# Editing a minibinder against a bacterial GLPGLI family protein

Target, a bacterial GLPGLI family protein: MSRKKTFDDGSYVEWVDRETLKYTSGDFSVLVWVDFEPGLFSGGRIIKASSIKNWDAKPAGSPATIDEDIKQDIINKIQQYYKSFKKKYRVEKSSD

Starting binder: SNIELVEAFIRAARRGDERRLERAINELERANLSPELMFPVARKAQREADRNKYSERMRDLLDAVARFYHRRLLQQ

Co-folded model of the target and the binder:
């Protein structure tokens, strides 16, 4: 049904497909990669924090880089999104 | 053909062959393939490159291709 969660500040997270979320705040948006746990474990999701680097959509003239504070806020909102659907998750910070 | 272009992209991505990947991407841009087809293909390639720890350049290219086709999906 609803694959979208709207937060008090008017931003929202929505499901694009099984492995992709989109965060939107006003005219800014970014795709966030989500993978499943490898192996025999099912239901677990891996929020790929390294995918939150630059806005995919933004106003003309706005900087593309997502500040670290904003990145952390997006991650927190995705966690709330998964909690509201009772999904297991973890955050993978960097692939470096 | 379109299928040959997609196959060349997939092979270059699977092999970690940066030069061939760049050529395949250029051909895909000119071909204007369906974003419904290409977004899942590019996203899978990006996920596999990330999982296999391919070079930063390879992973950045595949990330960009997936985002490019997703943008075209939204414009439909």

All structures and binding outcomes described here are computed, not measured.

## 1. What do F39M and K53I do together?

Binder F39, on helix 3, grazes target D17, T20 and W33, while binder K53, in a loop, brushes target S95. The candidate ranks far lower than the starting design, so neither edit is kept. No reliable binding pose emerges. Losing the ring or making the loop more hydrophobic could be responsible.

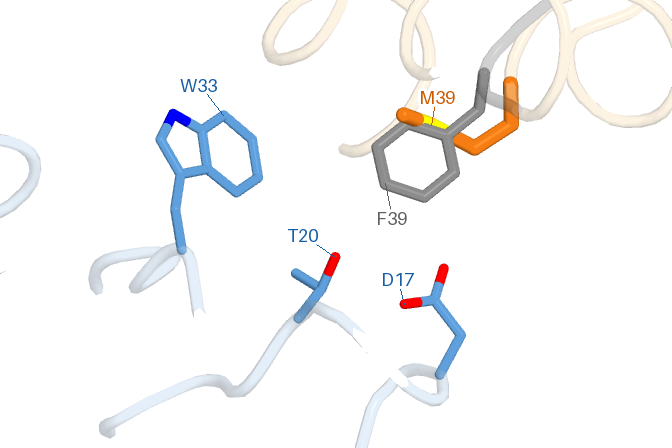
F39M overlaid on the earlier pose near target D17, T20 and W33, with the old side chain gray, the new one orange and target residues blue. Each close-up shows one of several predicted models, with close polar atoms joined by dashes; the text counts only contacts that most of the models share.

## 2. How does R43M fare?

Binder R43, on helix 3, hydrogen-bonds to the backbone of target E19 and V34, rests against W33 and forms a salt bridge with D35. The edit is expected to reduce affinity greatly and is dropped. The binder's placement becomes uncertain, probably because methionine offers neither arginine's charge nor its hydrogen-bond donors.

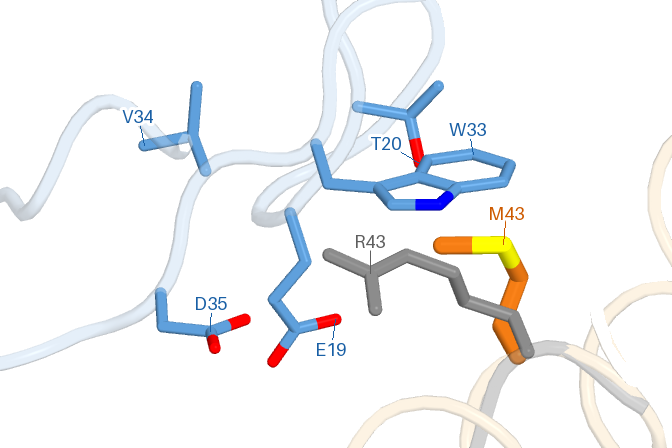
R43M overlaid on the earlier pose, with target E19, W33, V34 and D35.

## 3. What follows from F39Y?

This edit adds a hydroxyl to the binder ring that skims target D17, T20 and W33. It is computed to be unfavorable, and F39 stays. The model cannot place this binder with confidence, so contacts do not explain the loss.

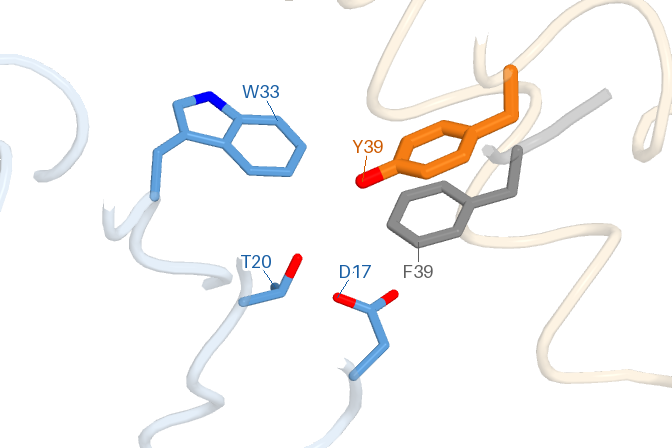
F39Y beside target D17, T20 and W33.

## 4. What happens with D50R and K53P?

Binder D50, on helix 3, pairs with target K48 but lies near the acidic D35 and E92. Binder K53 lightly touches target S95. The calculation strongly disfavors the pair, which is discarded. No dependable complex is predicted. Arginine may repel target K48, or proline may distort the loop.

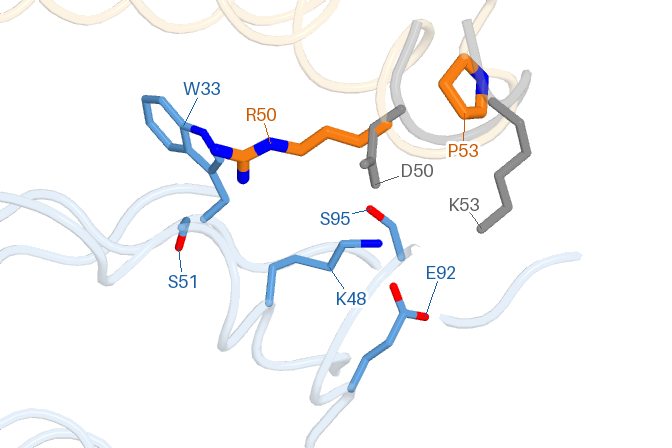
D50R and K53P overlaid on the earlier pose, with target K48, E92 and S95.

## 5. How do R47E and A66Y compare with the best design so far?

Binder R47, on helix 3, forms a salt bridge with target E19 and leans on D35. Binder A66, on helix 4, sits against target W33. The candidate ranks much lower and is set aside. Its pose is unresolved, and either edit is suspect: glutamate would face two acids, and tyrosine could crowd the tryptophan.

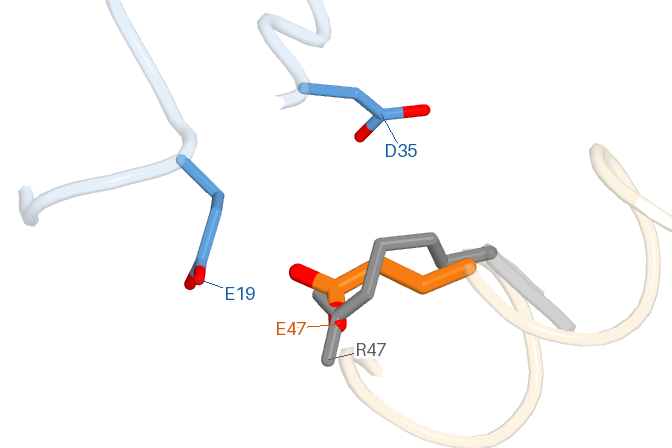
R47E overlaid on the earlier pose, with target E19 and D35.

## 6. What is the effect of E56Q with L74A?

On binder helix 4, E56 has no lasting target contact and L74 just reaches target K22. The pair is computed to be highly unfavorable, leaving the starting design in place. The binder loses its well-defined position, which such sparse contacts do not explain.

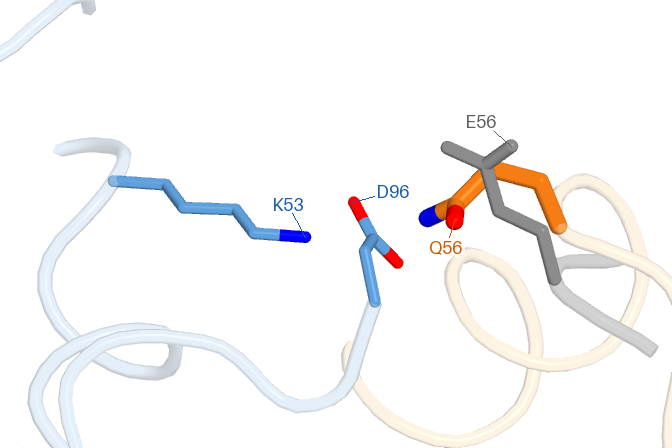
E56Q overlaid on the earlier pose, with target K53 and D96.

## 7. What does F39R do?

A positive side chain replaces the binder ring bordering target D17, T20 and W33. Predicted affinity falls sharply, and the edit is dropped. No trustworthy pose supports a salt bridge to target D17. Since tyrosine is also disfavored, the site may prefer a wholly nonpolar ring.

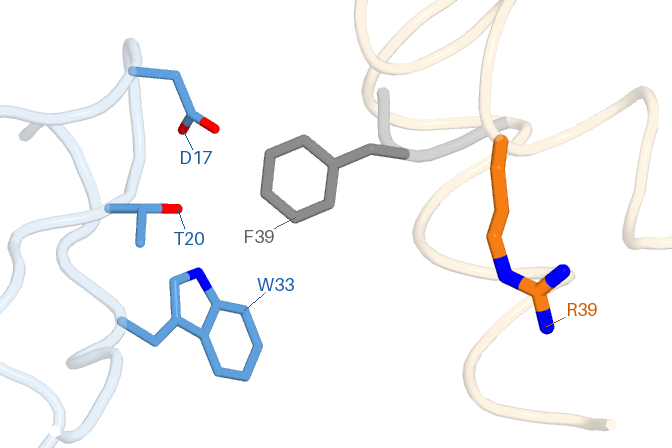
F39R beside target D17, T20 and W33.

## 8. How is A66H received?

Histidine replaces the small binder alanine lying against target W33. The calculation strongly disfavors it, so A66 remains. The binding arrangement becomes uncertain. Lack of room beside the tryptophan is a plausible reason, and would also fit the candidate containing A66Y.

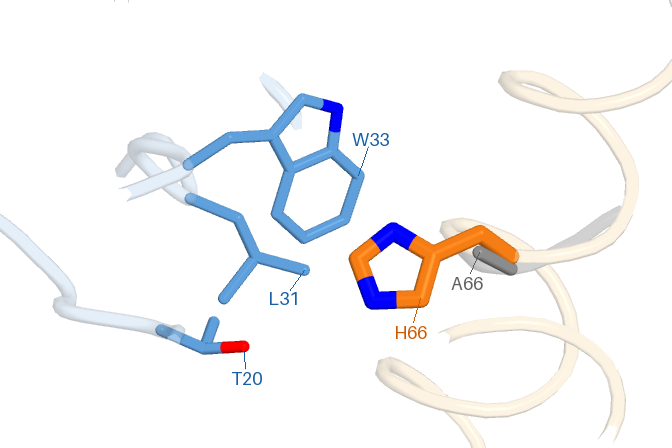
A66H overlaid on the earlier pose, with target T20, L31 and W33.

## 9. What comes of Y69F and H70Y?

On binder helix 4, Y69 makes no persistent target contact, while H70 rests on target L31. The pair is expected to enhance affinity, and this candidate becomes the best design so far.

Binder F69 stays out of contact, but Y70 lies against target V16 and K22 as well as L31. Its larger ring may cover more nonpolar surface, including the lysine's carbon chain. The edits arrive together, however, so neither can take sole credit.

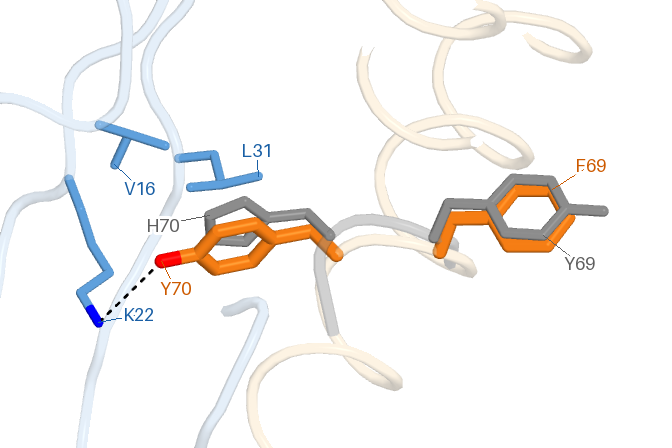
H70Y and Y69F with target V16, K22 and L31.

## 10. What does L74A do by itself?

The edit shortens the binder leucine that brushes target K22, now in a design carrying F69 and Y70. It ranks higher and is carried forward.

Binder A74 has no consistent target contact, so no new interaction explains the gain. Alanine may support the helix or leave room for Y70, one turn away. The loss in candidate 6 could therefore reflect either E56Q or the different neighbors.

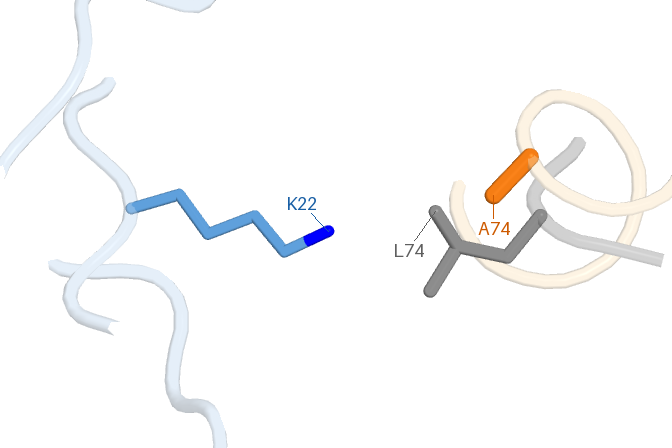
L74A beside target K22.

## 11. Where do R47I and Y70V leave the design?

Binder R47 lies against target E19 and D35, forming a salt bridge with E19, and binder Y70 covers target V16, K22 and L31. The candidate is expected to reduce affinity substantially and is not kept. No clear pose is found. Isoleucine gives up the charge, valine has less reach, and both are branched near the backbone, which can destabilize helices. Any of these could contribute.

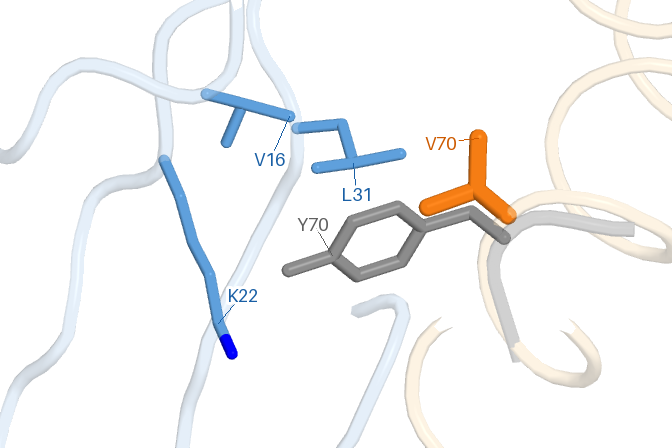
Y70V overlaid on the earlier pose, with target V16, K22 and L31.

## 12. What is predicted for E36R?

This edit reverses a charge on binder helix 3, at a position without regular target contact. It is computed to be very unfavorable, so E36 stays. The complex can no longer be modelled reliably, and direct contacts offer no explanation.

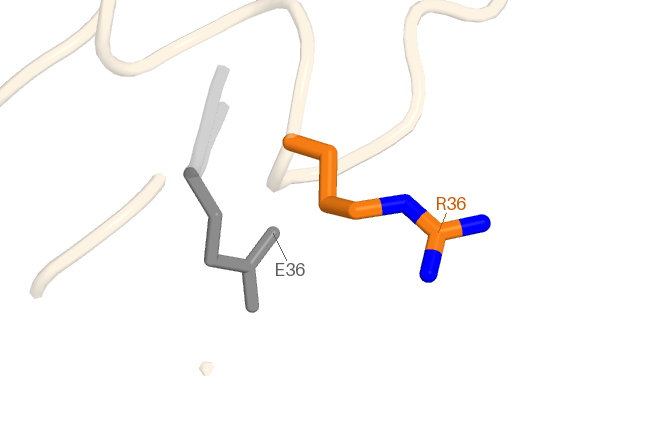
E36R overlaid on the earlier pose, with no target residue close enough to draw.

## 13. How do F39M and Q46N combine?

In the best design so far, binder F39 and Q46 both press on target W33 from helix 3. The candidate ranks far lower, and both edits are dropped.

Binder M39 only grazes target D17, and N46 hardly reaches target W33. Binder R43 also loses its hydrogen bond to the target V34 backbone, while binder D63 and Y70 lose their packing with target W33 and K22, respectively. Thinner coverage of the tryptophan may loosen the wider interface, though each edit's share is unknown.

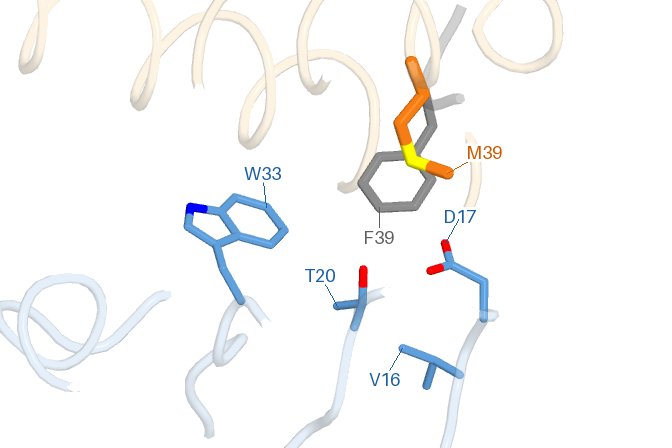
F39M with target V16, D17, T20 and W33.

## 14. What changes with Q46W?

A large indole ring replaces the binder glutamine resting on target W33. The edit is favored by the calculation and joins the best design so far.

Binder W46 contacts both W33 and K48 of the target, and its broad face probably suits the aromatic ring and the lysine's long chain. Binder R43 switches its salt bridge from target D35 to E19, and binder R51 takes up D35. These gains appear to outweigh binder Y70's lost contacts with target V16 and K22.

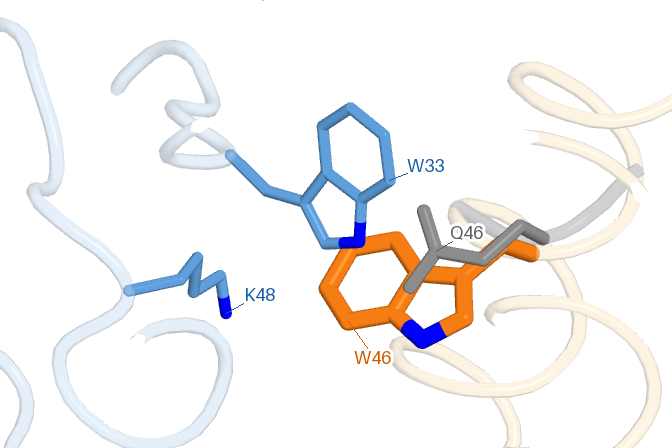
Q46W with target W33 and K48.

## 15. How does R67L turn out?

Binder R67, on helix 4, hydrogen-bonds to the backbone of target L31 and S51, lies against W33 and D56, and forms a salt bridge with D56. The edit is expected to reduce affinity sharply and is discarded. The model settles on no convincing pose, likely because leucine cannot replace those polar links.

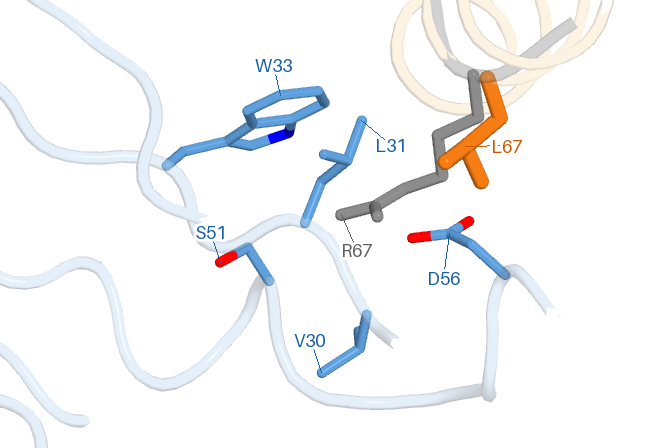
R67L overlaid on the earlier pose, with target L31, W33, S51 and D56.

## 16. What results from E22R and W46Q?

Binder E22, on helix 2, has no sustained target contact, while binder W46 spans target W33 and K48. The candidate ranks lower, and neither edit is retained.

Binder R22 remains out of contact, and Q46 packs against target W33 alone. Binder Y70 regains target V16 and K22, but binder R43 loses its salt bridge to target E19, and binder K53 its hydrogen bond to the target S95 backbone. This fits a preference for tryptophan at position 46, although E22R may contribute.

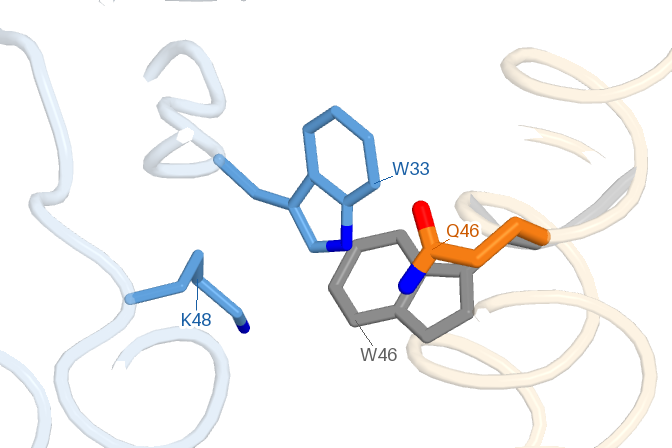
W46Q with target W33 and K48.

## Which design ranks highest overall?

Candidate 14, carrying Q46W, Y69F, H70Y and L74A, ranks far higher than the start and has a confidently predicted interface.

Final binder: SNIELVEAFIRAARRGDERRLERAINELERANLSPELMFPVARKAWREADRNKYSERMRDLLDAVARFFYRRLAQQ

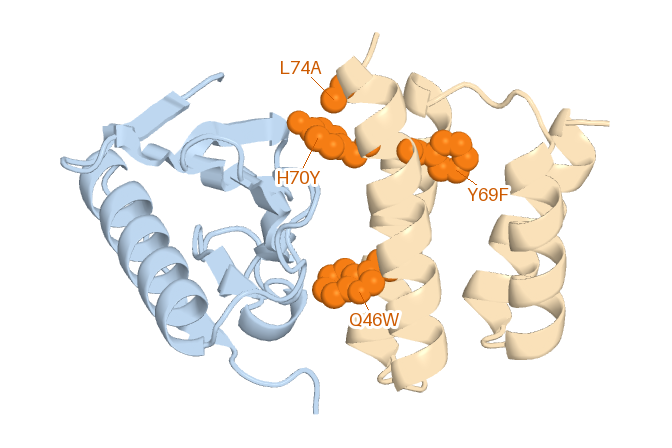
The whole final complex, with the target pale blue, the binder pale orange and side chains that differ from the start as orange spheres.

## What does this target want from a binder?

The predictions favor surrounding target W33 from binder helices 3 and 4, with phenylalanine at 39, tryptophan at 46, a small alanine at 66 and a hydrogen bond from D63. They also favor binder tyrosine at 70 against target L31, introduced together with F69, and alanine at 74 in that setting.

Around this core, the favored design matches the target's charges. Binder R43 and R47 pair with target E19, binder R51 with target D35, binder R67 with target D56, and binder D50 with target K48. Binder R43 and R67 also hold the target's backbone, and a nonpolar replacement at either is strongly disfavored.

The calculations argue against removing those two arginines, adding bulk at binder position 66 or putting polar groups at 39. They also disfavor E36R, so a binder position without target contacts is not necessarily free to change.